# Antibody Fv variants against a Trm112 family protein

Target, a Trm112 family protein from a Planctomycetales bacterium: MVNIADELLLRLQCPVTRQPLLNAKPHVLDRANDLINERKLTNRSGETVEDGLEHGLIDQAGLWLYAIRDGIVCLLADEAIALNHIGIQQDEAKE

Starting Fv, with heavy (HC) and light (LC) chains each numbered sequentially: VH: EVQLVESGGGLVQPGGSLRLSCAASGFTSSSGGMHWVRQAPGKGLEWVAYINTFLGWIYYADSVKGRFTISADTSKNTAYLQMNSLRAEDTAVYYCARFAYTDEGAFLAYWGQGTLVTVSS VL: DIQMTQSPSSLSASVGDRVTITCRASQSISNYLAWYQQKPGKAPKLLIYSADTLQSGVPSRFSGSRSGTDFTLTISSLQPEDFATYYCQQNFLLRLTFGQGTKVEIK

Predicted starting complex, target first:
Amino acid sequence: MVNIADELLLRLQCPVTRQPLLNAKPHVLDRANDLINERKLTNRSGETVEDGLEHGLIDQAGLWLYAIRDGIVCLLADEAIALNHIGIQQDEAKE
Amino acid sequence: EVQLVESGGGLVQPGGSLRLSCAASGFTSSSGGMHWVRQAPGKGLEWVAYINTFLGWIYYADSVKGRFTISADTSKNTAYLQMNSLRAEDTAVYYCARFAYTDEGAFLAYWGQGTLVTVSS
Amino acid sequence: DIQMTQSPSSLSASVGDRVTITCRASQSISNYLAWYQQKPGKAPKLLIYSADTLQSGVPSRFSGSRSGTDFTLTISSLQPEDFATYYCQQNFLLRLTFGQGTKVEIK
């Protein structure tokens, strides 16, 4: 089991926004994994993300994705993946 | 230009139903998050519901949970609020609103002009 | 849910006065607090986000500050167009909550 139980999620916070975290839906992970397979995804440190995500956590604002691999979540700001980099566009005003 | 336009408000009897719409235009994407916020006459603002179809998120205020349903049609860039089992305390101007985002958070920068729902015998 | 306690509920002031409105969160919300201005019959207008950052196009006479869970909106020199109701709002959680509002009236 690799998802984080709801009770444990209440104790976690996004290292960038300091908000509580939520489980990512499968289609978010699919988009991220497509880019990883193409070697086109980088994290906040500028490093290429080389390993796929089995699961993930997202902050309340929907800005940052954190990988869960082998049941381990890495909650480091430098490892965060910007959701706008994986093509999940937050609505913005034109101009 | 950014525009959010609510429609569907009106007079309804207690126990009745009403469906509100929020049409969005001027955003770079046809999908994303939408909030409903209401304001009873002479009262303050109360958050009601949120949907984000990209993230698959739906949330409700406790005061409306089980009676109201938020949904969206991303092909029409439109969100909906289905209101069932309406009560007098649901009487309010209903606004739709959207987040603007920074890398530090999100905040309600975009608001419609509101639509009035009156629940009265 | 996070409760936002706003004070005062109303105040009277003259053009040129310094106006201070406060808001207290029932728990830590970091800097995830916004201030809105609302005029009768209009939608709220965002003034300040992230506790102290002015929204684009907002006059510099508006400022925000934070001390722990206490937040302050200040209007340094009140202008005729500033007579309105002001709301604070936390966005630390997606279940947003607002203060009850502060009506600023002409003396």

All structures and binding effects were predicted by computation, and none was measured experimentally.

## HC G33K, G56Q and T102V

Combining HC G33K, G56Q and T102V left predicted binding essentially unchanged. Both glycines had only grazed the target. In CDR-H1, Lys33 hydrogen-bonded to target Gln90 and the backbone of Gln89, while Gln56 in CDR-H2 bonded to target His27. Val102 in CDR-H3 stayed at the edge of target Leu63. The new polar contacts may only have repaid the cost of displacing water. The parent sequence was kept.

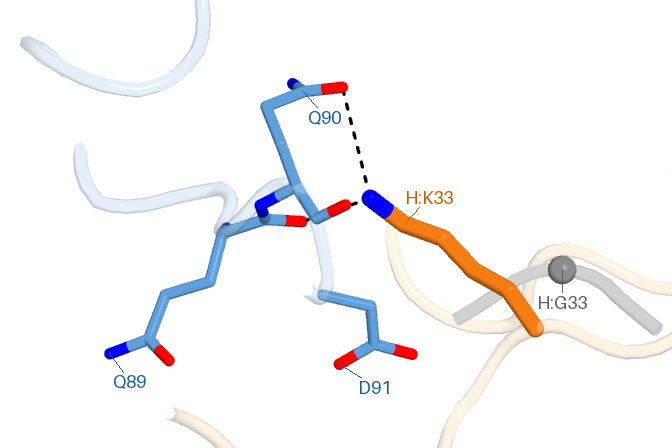
HC G33K near target Gln89, Gln90 and Asp91, with the old side chain gray, the new one orange and target residues blue. Only one of the repeated predictions is pictured each time, with dashes for its possible hydrogen bonds; a bond that most other predictions lack is treated as absent in the text.

## HC G26E and L55M

With HC G26E and L55M, predicted binding was greatly reduced. In CDR-H1, Glu26 lost the backbone hydrogen bond that glycine had made to target Lys94. In CDR-H2, Met55 lay against target Gly62, whereas leucine had met Ile88. The pose shifted, breaking other contacts, including the salt bridge from HC Arg98 to target Asp91. Either mutation could have been responsible, and both were dropped.

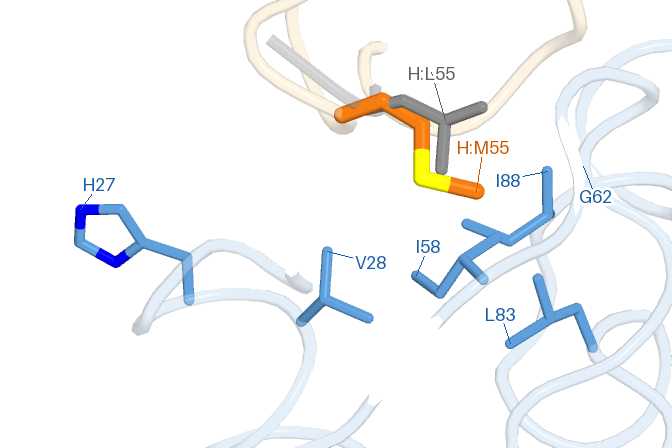
HC L55M among target residues including Ile58, Gly62 and Ile88.

## LC S30F and F92Y

The LC S30F and F92Y variant improved predicted binding. Ser30 in CDR-L1 had lacked a stable partner, but phenylalanine reached target Arg18. In CDR-L3, Tyr92 preserved the contacts with target Gln19 and Pro20 and added a hydrogen bond to the Arg18 backbone, presumably through its hydroxyl. Either addition could explain the gain. Both mutations entered the parent sequence.

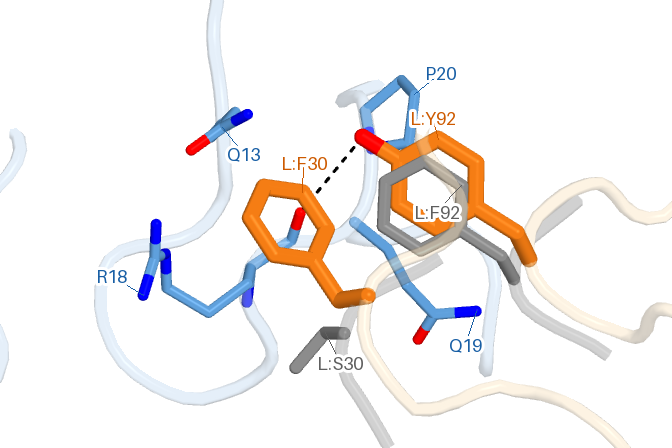
LC S30F and F92Y with target Gln13, Arg18, Gln19 and Pro20.

## HC G32S

HC G32S made no appreciable difference to predicted binding. This CDR-H1 position exchanged a marginal contact with target Asp91 for an equally faint one with Gln89, so the hydroxyl apparently found little to do. Glycine was retained.

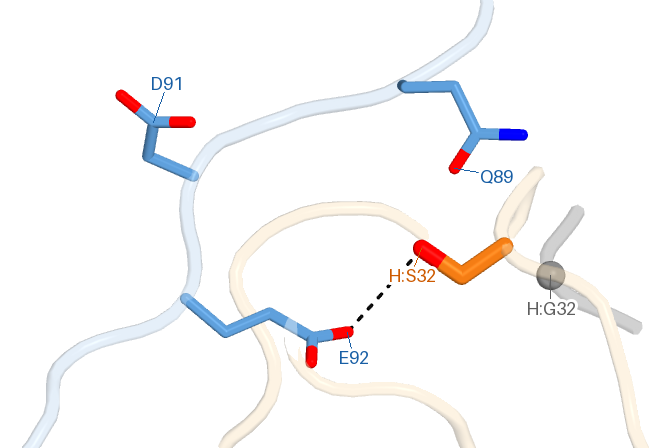
HC G32S beside target Gln89, Asp91 and Glu92.

## HC R98F and LC Y32G

Pairing HC R98F with LC Y32G sharply reduced predicted binding. Phenylalanine at the base of CDR-H3 could not replace the arginine's salt bridge to target Asp91. In CDR-L1, glycine gave up the tyrosine's packing against target Thr17 and Gln19 and its hydrogen bond to the Thr17 backbone. The Fv moved, and LC Leu94 lost its backbone bond to target Gln60. The two effects could not be separated, and neither mutation was kept.

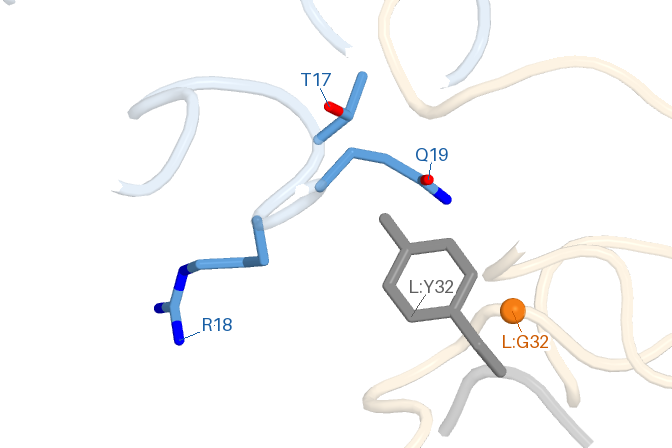
LC Y32G with target Thr17, Arg18 and Gln19.

## HC S29Y

After HC S29Y, predicted binding stayed about the same. Ser29 in CDR-H1 had only brushed target Ile88 and Gln89, and the larger tyrosine found no lasting contact. With little lost or gained, the parent sequence stood.

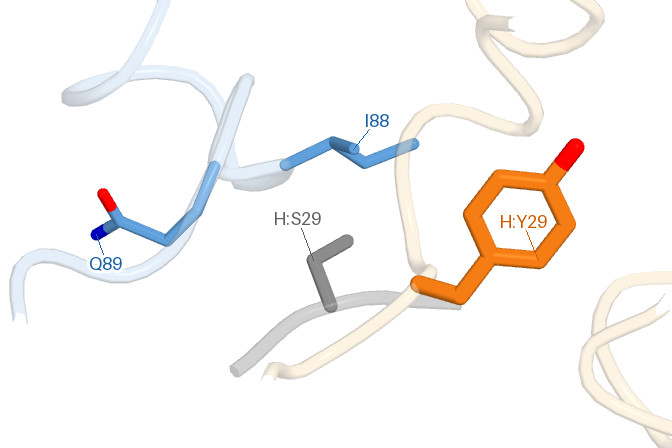
HC S29Y near target Ile88 and Gln89.

## HC F54W

HC F54W left predicted binding effectively unchanged. Tryptophan in CDR-H2 kept the backbone hydrogen bond to target His27 and the contact with Ile88, and its broader ring also rested against target His27 and Arg31. Extra aromatic surface seemed to offer little at this partly polar patch, and it was not adopted.

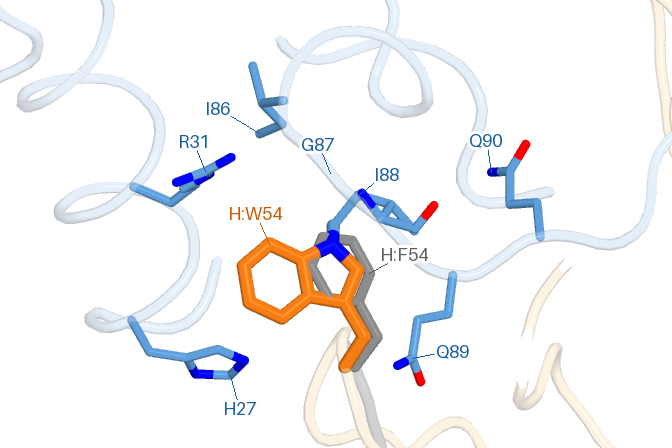
HC F54W among target residues including His27, Arg31 and Ile88.

## HC W57R and Y110H

The variant carrying HC W57R and Y110H showed a large reduction in predicted binding. It could not be placed reliably on the target, so its contacts were unknown. In the parent, Trp57 in CDR-H2 had covered target Leu22, Ile58, Gln60 and Gly62, and Tyr110 in CDR-H3 had touched target Ala93. A charged arginine probably suited the tryptophan's largely nonpolar site poorly, although the histidine may have contributed. Both were discarded.

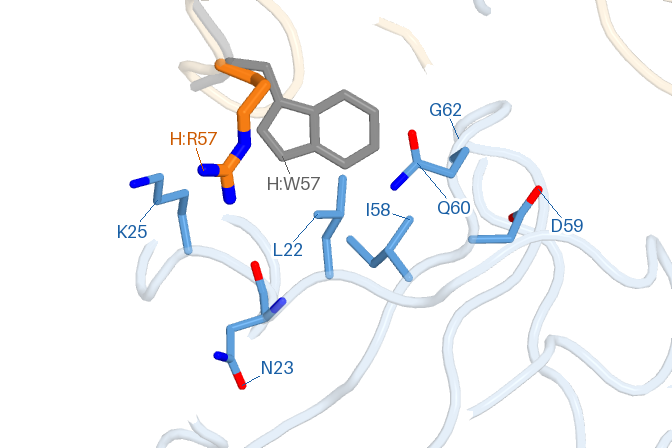
HC W57R, overlaid on the parent's pose, with target residues including Leu22, Ile58, Gln60 and Gly62.

## LC Y32H

On its own, LC Y32H improved predicted binding. Like tyrosine, histidine in CDR-L1 hydrogen-bonded to the backbone of target Thr17 and lay against Thr17 and Gln19. The smaller polar ring thus preserved what glycine had lost, but the contacts did not explain its advantage over tyrosine. His32 joined the parent sequence.

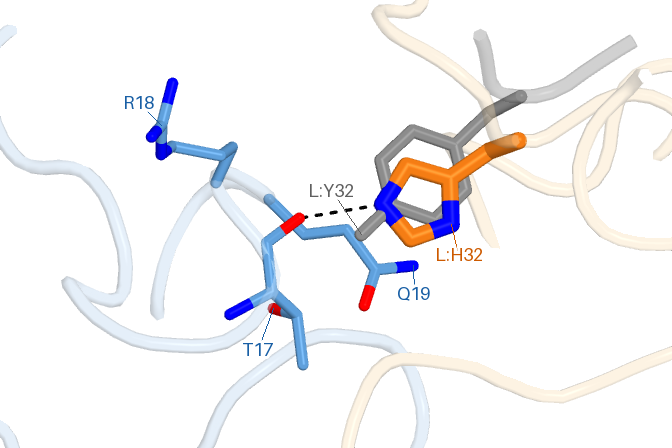
LC Y32H beside target Thr17, Arg18 and Gln19.

## HC F54D, D103S and G105S

Together, HC F54D, D103S and G105S improved predicted binding. Asp54 in CDR-H2 formed a salt bridge with target Arg31, which phenylalanine had merely touched, and still engaged target His27 and Ile88. In CDR-H3, Ser103 kept the backbone hydrogen bond to target Trp64 but lost the packing there, while Ser105 remained peripheral. Elsewhere, LC Tyr49 gained a hydrogen bond to target Glu95.

Charge pairing was a plausible cause, consistent with the lack of benefit from tryptophan at HC position 54, but no variant isolated it. All three mutations were carried forward.

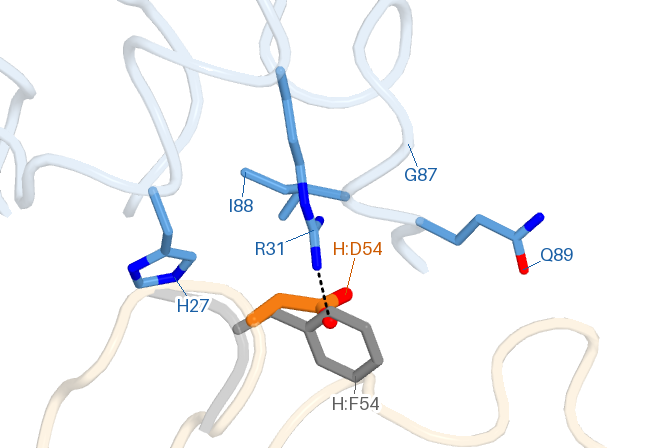
HC F54D with target residues including His27, Arg31 and Ile88.

## HC L55K and T102I

Introducing HC L55K and T102I reduced predicted binding severely, and no dependable model of the complex emerged. Leu55 in CDR-H2 had rested against target Ile88, whereas Thr102 in CDR-H3 had only skimmed target Leu63 and Ala93. Since the earlier variant with valine at HC position 102 was tolerated, a charge at the leucine's hydrophobic site was the likelier, though unproven, cause. The parent sequence was retained.

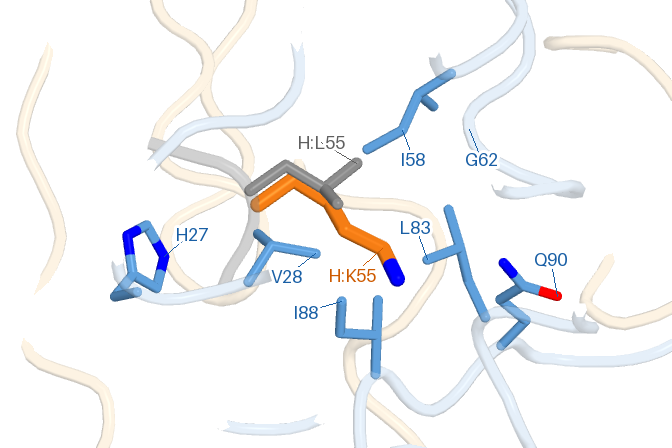
HC L55K, overlaid on the parent's pose, among target residues including Val28, Ile58, Leu83 and Ile88.

## HC Y59V and LC L94P

For HC Y59V with LC L94P, predicted binding was reduced. Val59 in CDR-H2 lost a faint contact with target Leu22. Pro94 in CDR-L3 still touched target Gln60 but lacked leucine's backbone hydrogen bond to it, as expected for a residue with no amide hydrogen. Contacts from HC Ala106, LC Tyr49 and LC Leu93 were also lost. The missing backbone bond may have mattered, and neither mutation was adopted.

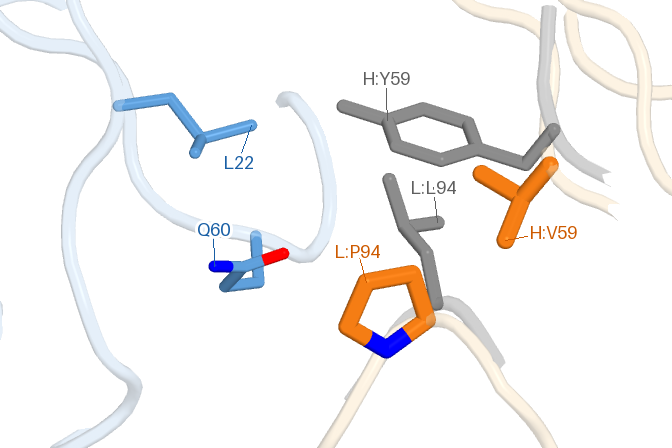
LC L94P and HC Y59V with target Leu22 and Gln60.

## HC F107L

The single mutation HC F107L greatly reduced predicted binding. Phe107 in CDR-H3 had contacted target Ala93, while leucine had no stable partner. The pose changed: HC Tyr101 reached target Ala61, but HC Thr28, Ser29 and Asp54 lost their respective interactions with target Asp91, Gln89 and Arg31. Such widespread losses suggested that the ring helped support the binding geometry, and it stayed in the parent sequence.

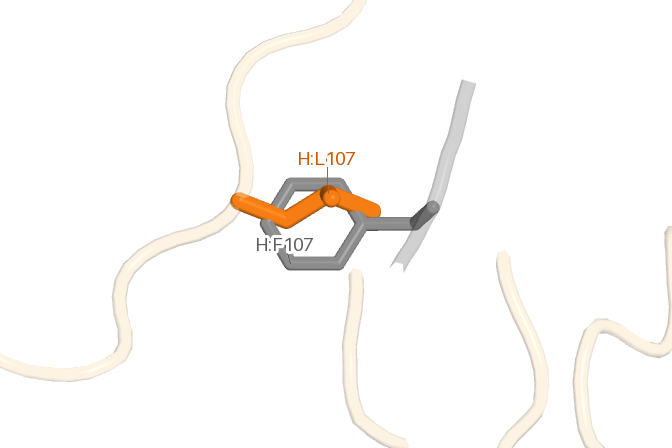
HC F107L, with the parent overlaid on the variant's pose.

## HC Y101F

HC Y101F reduced predicted binding. Phenylalanine in CDR-H3 preserved the packing with target Leu63 and Gln90 and the backbone bonds to Asp91 and Ala93, so local contacts did not explain the decline. HC Ser31 gained contact with target Gln89, while LC Tyr49 lost its bond to target Glu95 and LC Leu93 its contact with target Gln60. The hydroxyl may have acted indirectly. Tyrosine was kept.

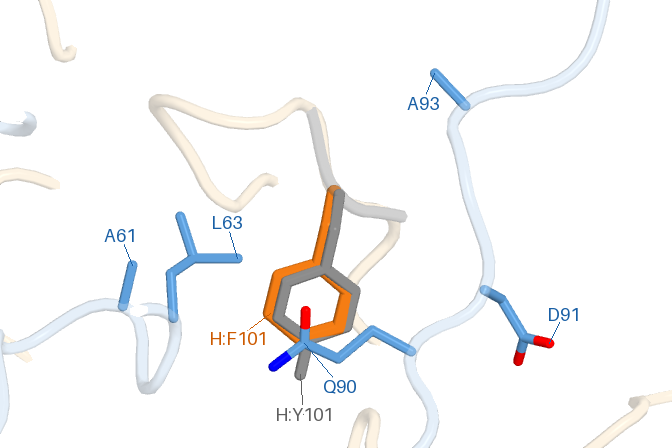
HC Y101F with target Ala61, Leu63, Gln90, Asp91 and Ala93.

## HC T53I

With HC T53I, predicted binding was about unchanged. Both residues at this CDR-H2 position made only glancing contact with target His27. The bond from LC Tyr49 to target Glu95 disappeared without evident cost, suggesting that it contributed little. The mutation was not carried forward.

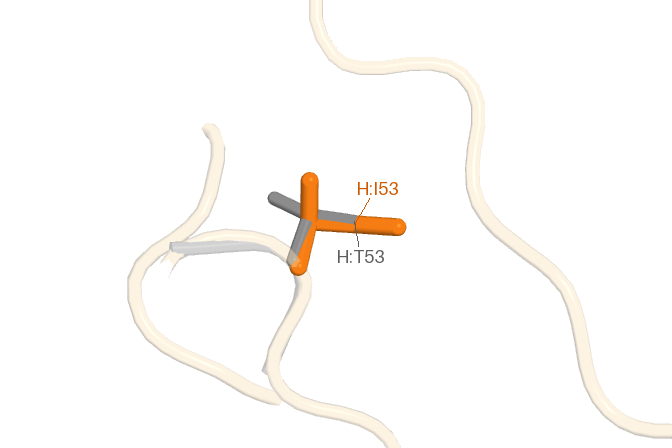
Close-up of HC T53I.

## Final design

The best design carried HC F54D, D103S and G105S with LC S30F, Y32H and F92Y. Its predicted binding was greatly improved over the start, and its interface was modelled with confidence.

Final sequence: VH: EVQLVESGGGLVQPGGSLRLSCAASGFTSSSGGMHWVRQAPGKGLEWVAYINTDLGWIYYADSVKGRFTISADTSKNTAYLQMNSLRAEDTAVYYCARFAYTSESAFLAYWGQGTLVTVSS VL: DIQMTQSPSSLSASVGDRVTITCRASQSIFNHLAWYQQKPGKAPKLLIYSADTLQSGVPSRFSGSRSGTDFTLTISSLQPEDFATYYCQQNYLLRLTFGQGTKVEIK

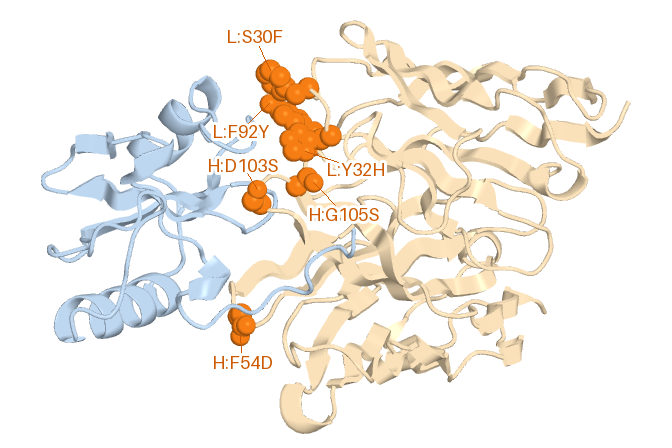
The final complex, with the target pale blue, the binder pale orange and side chains that differ from the start as orange spheres.

## What the predictions favored

Along target Thr17 to Pro20, the predictions favored light-chain rings: phenylalanine at 30, and rings able to hydrogen-bond to the target backbone at 32 and 92. Only the benefit of LC His32 was shown in isolation. LC position 94 appeared to need a free backbone amide for target Gln60.

On the heavy chain, they favored complementary charges, with Arg98 facing target Asp91 and Asp54 facing target Arg31. Hydrophobic HC Leu55 covered target Ile88, and HC Trp57 covered target Leu22 and Ile58. HC Tyr101 and Phe107 were each preferred even to a conservative replacement.

The predictions argued against positive charge at HC 55 or 57, proline at LC 94, and giving up HC Gly26, HC Arg98 or the ring at LC 32, although each of these warnings came from paired mutations. Simply enlarging peripheral residues brought no predicted gain.